Researcher: An exposed strand edge offers backbone hydrogen bonds that water can satisfy too, so a binder has to make pairing with it worthwhile. That is the problem at this site on a DUF4911 domain-containing protein from Cyanophyceae, and our binder is a nanobody, numbered sequentially.

Target: MAFWIKLTFDRALYIIDLDRIAAFYQTSTGRVAFSLSDESITIVVNQQKDPDTYRMILNYIEQTTGHRLEE

Starting nanobody: QVQLQESGGGLVQAGGSLRLSCATSTHTSSSNDMAWFRQAPGKEREFVAVLSWSGDYLDYANSVKNRFTISRDNAKNTVYLQMNSLKPEDTAVYYCAALRIYEGPATIYRIDNWGQGTQVTVSS

Modelled complex:
Amino acid sequence: MAFWIKLTFDRALYIIDLDRIAAFYQTSTGRVAFSLSDESITIVVNQQKDPDTYRMILNYIEQTTGHRLEE
Amino acid sequence: QVQLQESGGGLVQAGGSLRLSCATSTHTSSSNDMAWFRQAPGKEREFVAVLSWSGDYLDYANSVKNRFTISRDNAKNTVYLQMNSLKPEDTAVYYCAALRIYEGPATIYRIDNWGQGTQVTVSS
């Protein structure tokens, strides 16, 4: 199964399969980050700038791991 | 929150070694897992290494595997990053982080707080 999302980061459009992401990093300042595979790019989603995408990623994490991350 | 203070950064020639330290305020009031991240100019902060409080979970970024070693000295409440075979690409500000690890289909690192950072510069 794949879980596709669309987001804009650093003025570029990305279409990302979240099921391919090995690790997510969340901070208490309302950021969730992950690295795209071999591209050496770290995507950072800021809750204040893009609350819908932030919420979508946190919901994905909860659905797949059982952990509700707050902020 | 645990207080974190990094040290040990500096200028080193390519191929050299450097050992970073992260002094923590206490282990008795929280069981924080510890990690190192780094941030090069113009890039986002990226994962380097993580060590669980118990020592039974350990991971490294692919770019540093077999060159960097994270370790802990419980008597000194200090976490270390031994960096060997340094490359110019390792030039960055290195941050110690206290975090929690949630394992699953993907691993989730919840960063609780950061240290102030220590600069590492690798010259060619």

Modeller: All structures and binding changes here are computed, not measured. The nanobody's CDR3 loop pairs with target residues Ala22 to Gln26 and reaches a neighbouring helix. In its framework, Phe37 and Phe47 rest on target Tyr25, and Glu44 on target Val44.

Researcher: The first round is T107A+R110K. Binder Thr107 pairs through its backbone with target Ala22 and Phe24, and Arg110 touches and hydrogen-bonds to target Gln26. Is this predicted to strengthen or weaken binding?

Modeller: To weaken it greatly, leaving no reliable pose. Alanine favors strand geometry less than threonine does, which may loosen the pairing, but the two changes can't be separated.

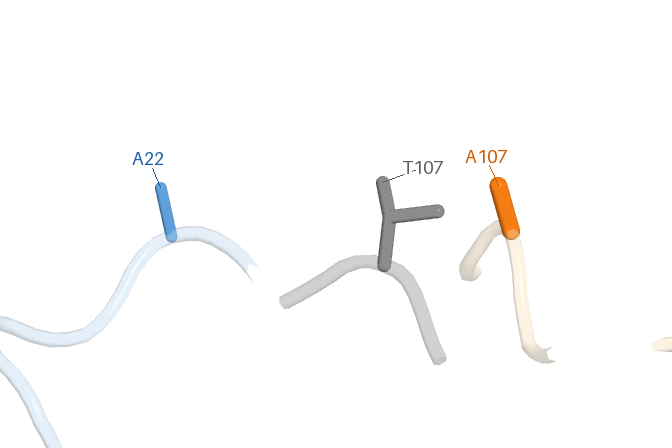
T107A is overlaid on the earlier pose near target Ala22, with the old side chain gray, the new orange and the target blue. Dashes in these pictures mark polar contacts in a single prediction; the text follows the consensus of the predictions, so the two can differ.

Researcher: In Y102F+R110D, Tyr102 starts against target His67 and Leu69, and Arg110 against Gln26. Does this give better predicted affinity than the working design?

Modeller: No, far poorer, with no trustworthy placement. One change removes a hydroxyl and the other reverses a charge; short aspartate may not reach Gln26.

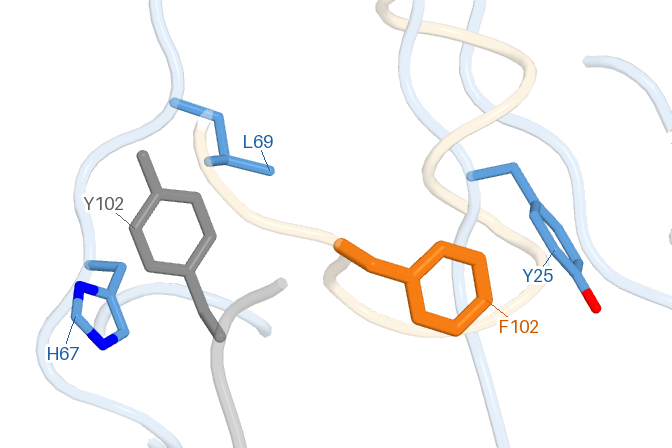
Y102F is overlaid near target Tyr25, His67 and Leu69.

Researcher: Ile108 packs against target Phe24, Ile61 and Leu69. Tyr109 lies on target Ala23 and Tyr25, pairing with the Phe24 and Gln26 backbone. What happens to binding with I108G+Y109V?

Modeller: It likely drops sharply, and the pose becomes uncertain. Glycine would empty a hydrophobic cluster, while valine would cover less of the strand.

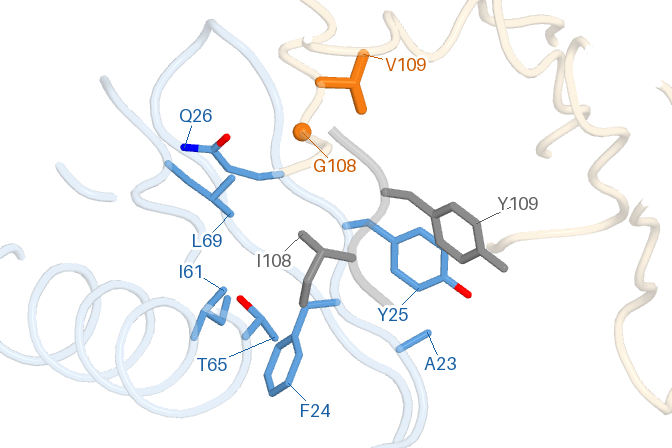
I108G+Y109V is overlaid near target Ala23 to Gln26, Ile61 and Leu69.

Researcher: Tell me whether A106T+Y109E affects binding. Ala106 sits against target Ala22 and Phe24, and Tyr109 covers Ala23 and Tyr25.

Modeller: It seems to: predicted binding weakens severely, with no dependable pose. Glutamate would put a charge on a largely nonpolar surface, and threonine's branch might fit poorly.

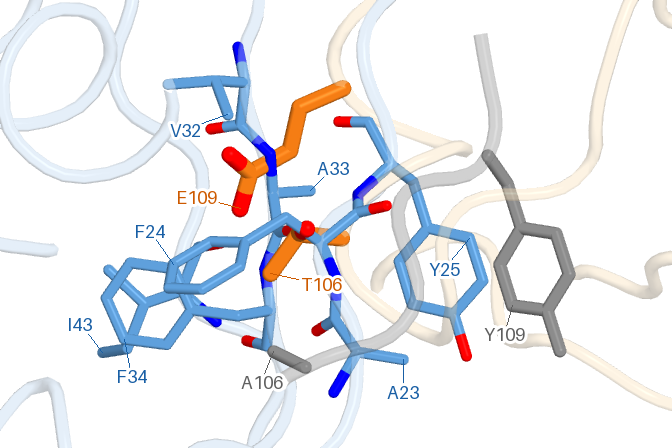
A106T+Y109E is overlaid near target Ala23, Phe24 and Tyr25.

Researcher: How would you classify Y109W+D112H for affinity? Tyr109 is on the target strand, while Asp112 has no steady target contact.

Modeller: Affinity-reducing, by a clear predicted margin. The binder shifts, so Trp109 pairs with the backbone of target Thr42 and packs on Thr42 and Val44. His112 makes no lasting contact. The larger ring may not fit the original arrangement.

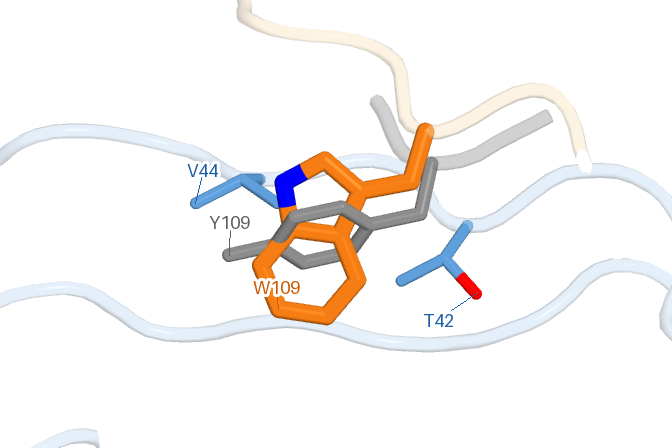
Y109W is shown by target Thr42 and Val44, with the old binder laid onto the new pose.

Researcher: Y109P+I111V changes that tyrosine along with Ile111, which pairs with the backbone of target Gln26 and touches Gln26 and Thr27. Stronger or weaker?

Modeller: Predicted to be much weaker, without a credible pose. Proline has no backbone NH to donate, so it probably interrupts the strand pairing.

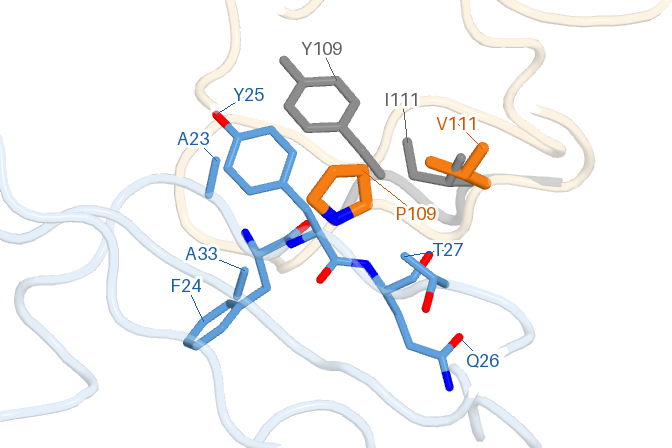
Y109P+I111V is overlaid near target Ala23 to Thr27.

Researcher: Y109W+I111L replaces the same residues, which together span target Ala23 to Thr27. Does affinity beat the working design's?

Modeller: No, predicted affinity is far poorer, and no placement is convincing. Both tryptophan variants lose the original pose, suggesting that an aromatic ring alone isn't enough at 109. Leucine's different branching may contribute.

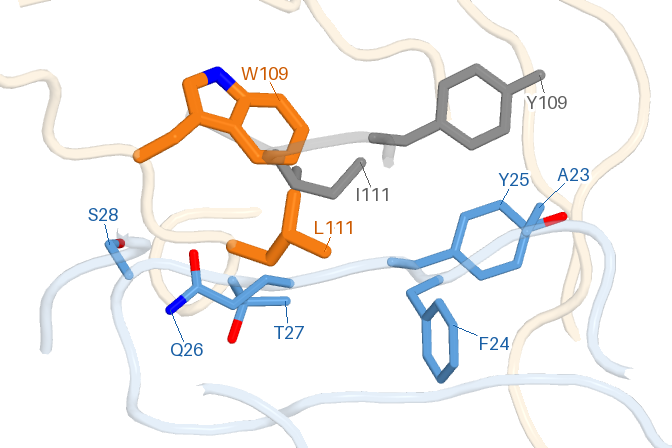
Y109W+I111L is overlaid near target Ala23 to Ser28.

Researcher: What happens with L99A+A106T? Leu99 has no steady target contact, and Ala106 touches target Ala22 and Phe24.

Modeller: Binding likely falls steeply, with the pose unresolved. Threonine at 106 is again a suspect, although Leu99 could be supporting the loop from within.

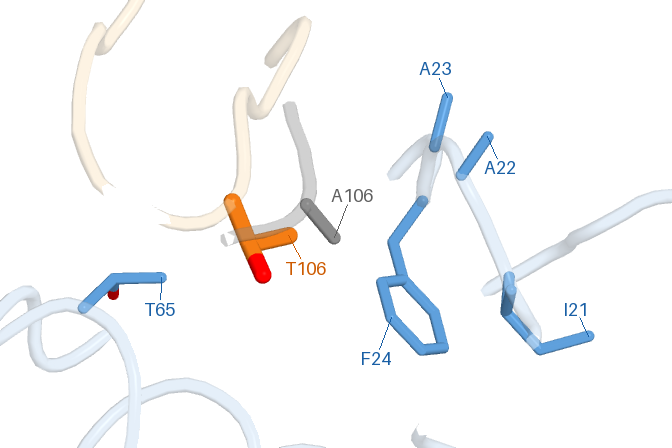
A106T is overlaid near target Ile21 to Phe24 and Thr65.

Researcher: Does Y102R+I111V affect binding? Tyr102 lies on target His67 and Leu69, and Ile111 on Gln26 and Thr27.

Modeller: It appears to weaken it greatly, and the model finds no reliable pose. Trading a ring for a flexible, charged chain and trimming the isoleucine could reduce packing at two separate spots.

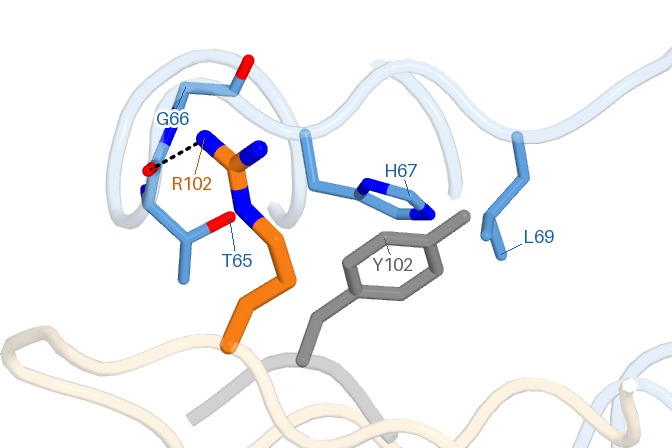
Y102R is shown near target Thr65, Gly66, His67 and Leu69.

Researcher: Classify A106H+T107I. Ala106 packs on target Ala22 and Phe24, and Thr107 bonds to their backbone.

Modeller: Strongly affinity-enhancing in the prediction, so both changes enter the working design. His106 packs against target Asp19, Phe24, Tyr60 and Thr65, and hydrogen-bonds to Tyr60 and the Ile21 backbone. Ile107 keeps the strand pairing and adds packing on target Ala23. Histidine seems to fill a partly polar recess while isoleucine adds nonpolar cover, though neither can take sole credit.

Elsewhere, Tyr102 loses target Leu69 and Pro105 now only grazes Thr64. Arg110 just brushes Gln26, Leu69 and Glu70.

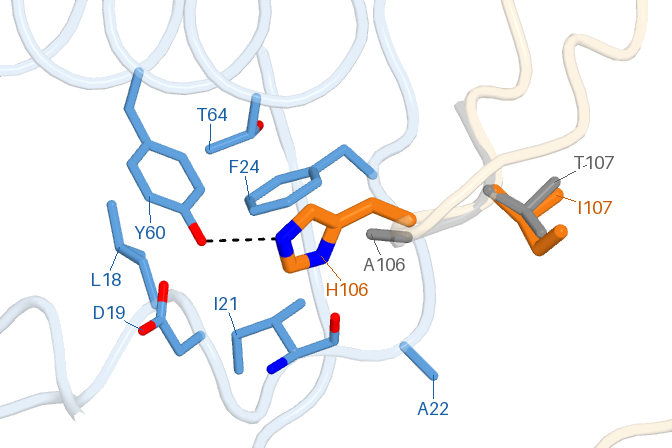
A106H+T107I is shown among target Asp19, Ile21, Ala22, Phe24 and Tyr60.

Researcher: On that design comes I108V+Y109G. Ile108 occupies the target's Phe24, Ile61 and Leu69 cluster, and Tyr109 covers Ala23 and Tyr25. Is binding predicted to strengthen or weaken?

Modeller: To weaken greatly, with no secure pose. Both side chains shrink, and glycine's flexibility probably makes the strand harder to hold.

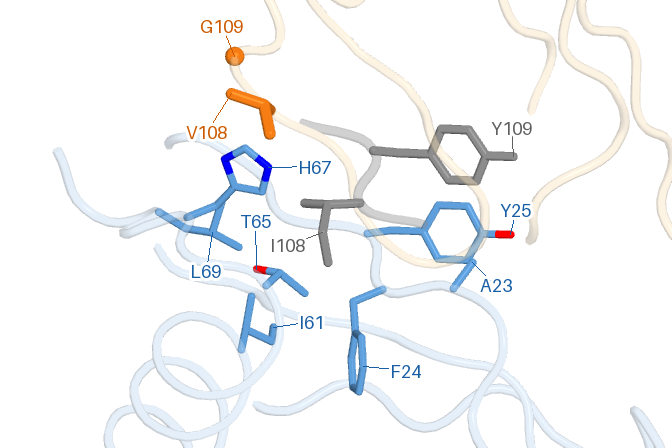
I108V+Y109G is overlaid near target Ala23 to Tyr25, Ile61 and Leu69.

Researcher: Does H106V+Y109F improve affinity? His106 bonds to target Ile21 and Tyr60, and Tyr109 lies along the strand.

Modeller: No, it is predicted to be much poorer, and the placement is unreliable. Valine can't make histidine's side-chain hydrogen bonds. That could explain the loss, so the value of tyrosine's hydroxyl remains unknown.

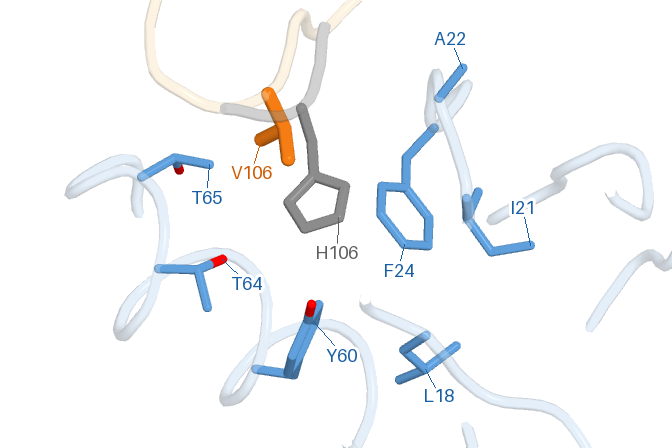
H106V is overlaid near target Ile21, Phe24, Tyr60 and Thr65.

Researcher: What happens with Y102P+I111T? Tyr102 touches target His67, while Ile111 pairs with Gln26 and packs on Thr27.

Modeller: Binding likely goes far down, without a settled pose. Proline removes the aromatic surface and may bend the loop, while threonine offers less nonpolar contact.

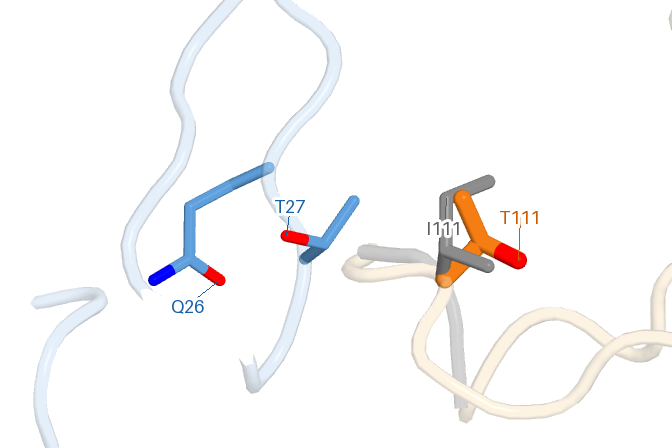
I111T is overlaid near target Gln26 and Thr27.

Researcher: Tell me whether P105R+H106I matters. Pro105 grazes target Thr64, and His106 sits between Phe24 and Tyr60.

Modeller: It seems to: predicted binding is far weaker, with no dependable pose. Isoleucine supplies bulk without histidine's polar atoms, and losing proline may relax the loop's turn.

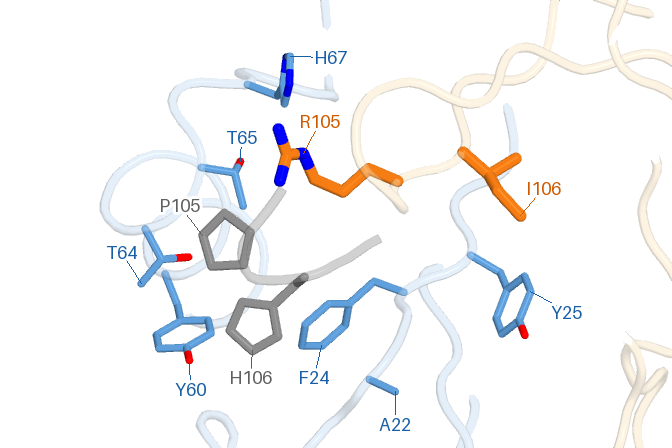
P105R+H106I is overlaid near target Phe24, Tyr60, Thr64 and Thr65.

Researcher: How do you classify I107T+R110E? Ile107 pairs with the target strand and covers Ala23, and Arg110 brushes Gln26, Leu69 and Glu70.

Modeller: Strongly affinity-reducing, as modelled. The binder moves, with Thr107 pairing with and packing on target Val44, and Glu110 touching target Ile41. Lost cover over Ala23 and repulsion from Glu70 could both disfavor the previous pose.

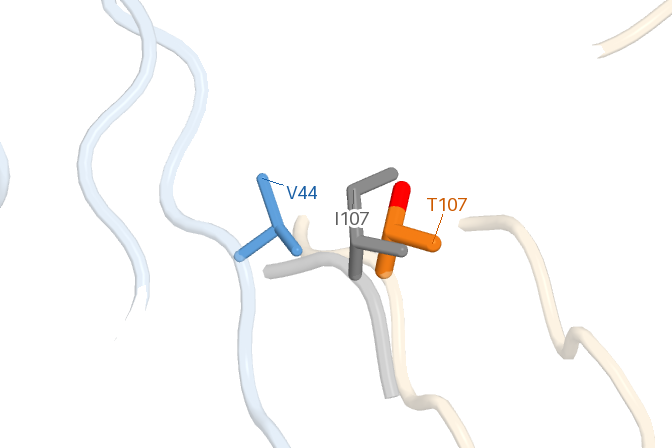
I107T is shown by target Val44, with the old binder laid onto the new pose.

Researcher: Y102R+I111F replaces the residues packed on target His67 and Thr27. Stronger or weaker?

Modeller: Predicted to be far weaker, with no convincing pose. Arginine again removes the ring beside His67, and phenylalanine may be too bulky at 111.

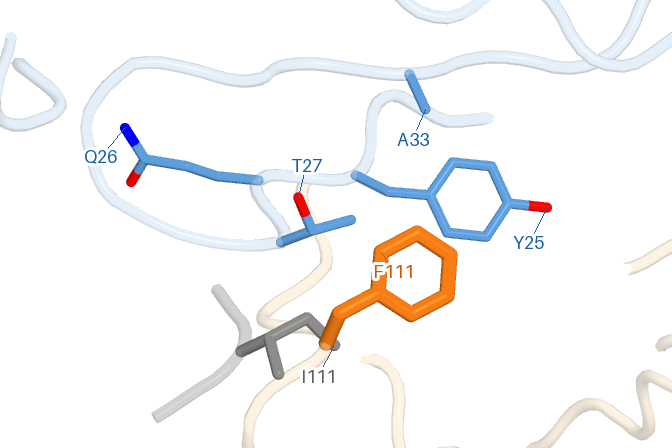
I111F is shown near target Tyr25, Gln26, Thr27 and Ala33.

Researcher: Does T28L+I107T give better affinity? Binder Thr28, in CDR1, has no steady target contact, while Ile107 pairs with the strand and covers target Ala23.

Modeller: No, much poorer predicted affinity, and an uncertain pose. Both returns to threonine fare badly, suggesting that Ile107 matters alongside His106, though an indirect effect of Leu28 is possible.

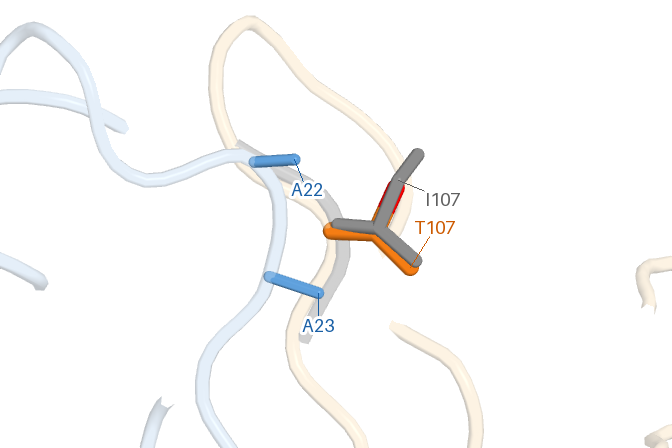
I107T is shown beside target Ala22 and Ala23.

Researcher: What happens with Y102W+R110K? Tyr102 rests on target His67, and Arg110 lightly touches Gln26, Leu69 and Glu70.

Modeller: Binding likely goes up by a clear margin, and both changes are kept. Trp102 stays on His67 and Lys110 packs on Gln26. Binder Ile108 gains target Thr65, while framework Trp114 packs on target Thr27 and hydrogen-bonds to its backbone. A broader ring and a slimmer positive side chain may let the loop settle closer. Lys110 also appeared in the first round, so either Ala107 caused that loss or lysine's effect depends on its neighbours.

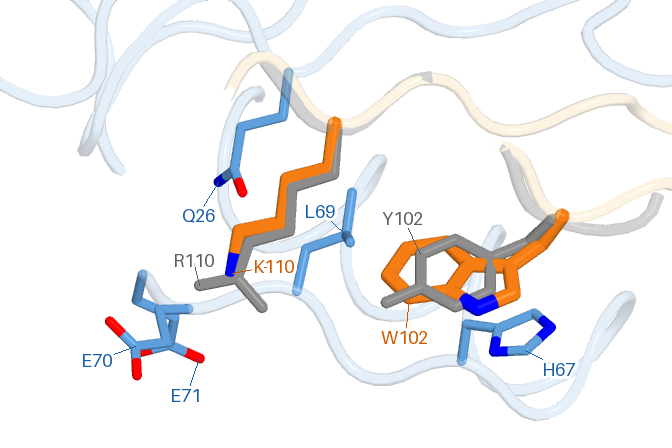
Y102W+R110K is shown near target Gln26, His67, Leu69 and Glu70.

Researcher: Which design is best overall?

Modeller: The one carrying Y102W+A106H+T107I+R110K. It is predicted to bind far better than the start, with a confidently modelled interface that also includes binder Asn62 against target Glu39.

Final nanobody: QVQLQESGGGLVQAGGSLRLSCATSTHTSSSNDMAWFRQAPGKEREFVAVLSWSGDYLDYANSVKNRFTISRDNAKNTVYLQMNSLKPEDTAVYYCAALRIWEGPHIIYKIDNWGQGTQVTVSS

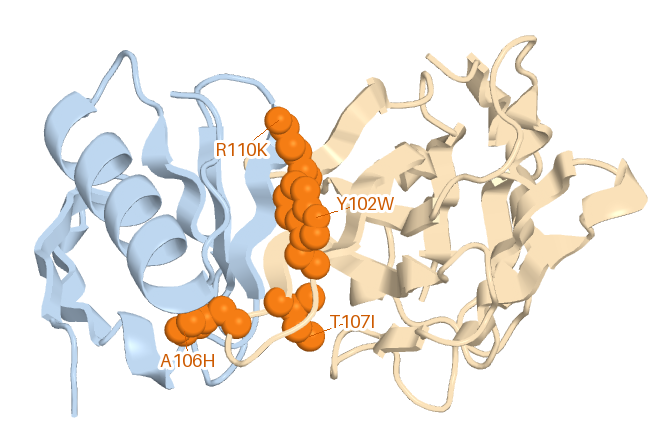
The final complex shows the target in pale blue, the binder in pale orange and the changed side chains as orange spheres.

Researcher: What does this target want from a binder?

Modeller: The predictions favor an unbroken strand, with binder positions 107, 109 and 111 pairing with target Ala22, Phe24 and Gln26. They favor isoleucine at 107 over Ala23, at 108 in the hydrophobic cluster and at 111 against Thr27, with tyrosine at 109 beside Tyr25. Around that strand, they favor a hydrogen-bonding histidine at 106 reaching Ile21 and Tyr60, a large aromatic at 102 on His67, and a positive side chain at 110.

They disfavor glycine or proline in the strand, replacing Tyr109 or Ile111, beta-branched residues at 106 and negative charge at 110. Because every change came with a partner, these preferences are inferences from pairs.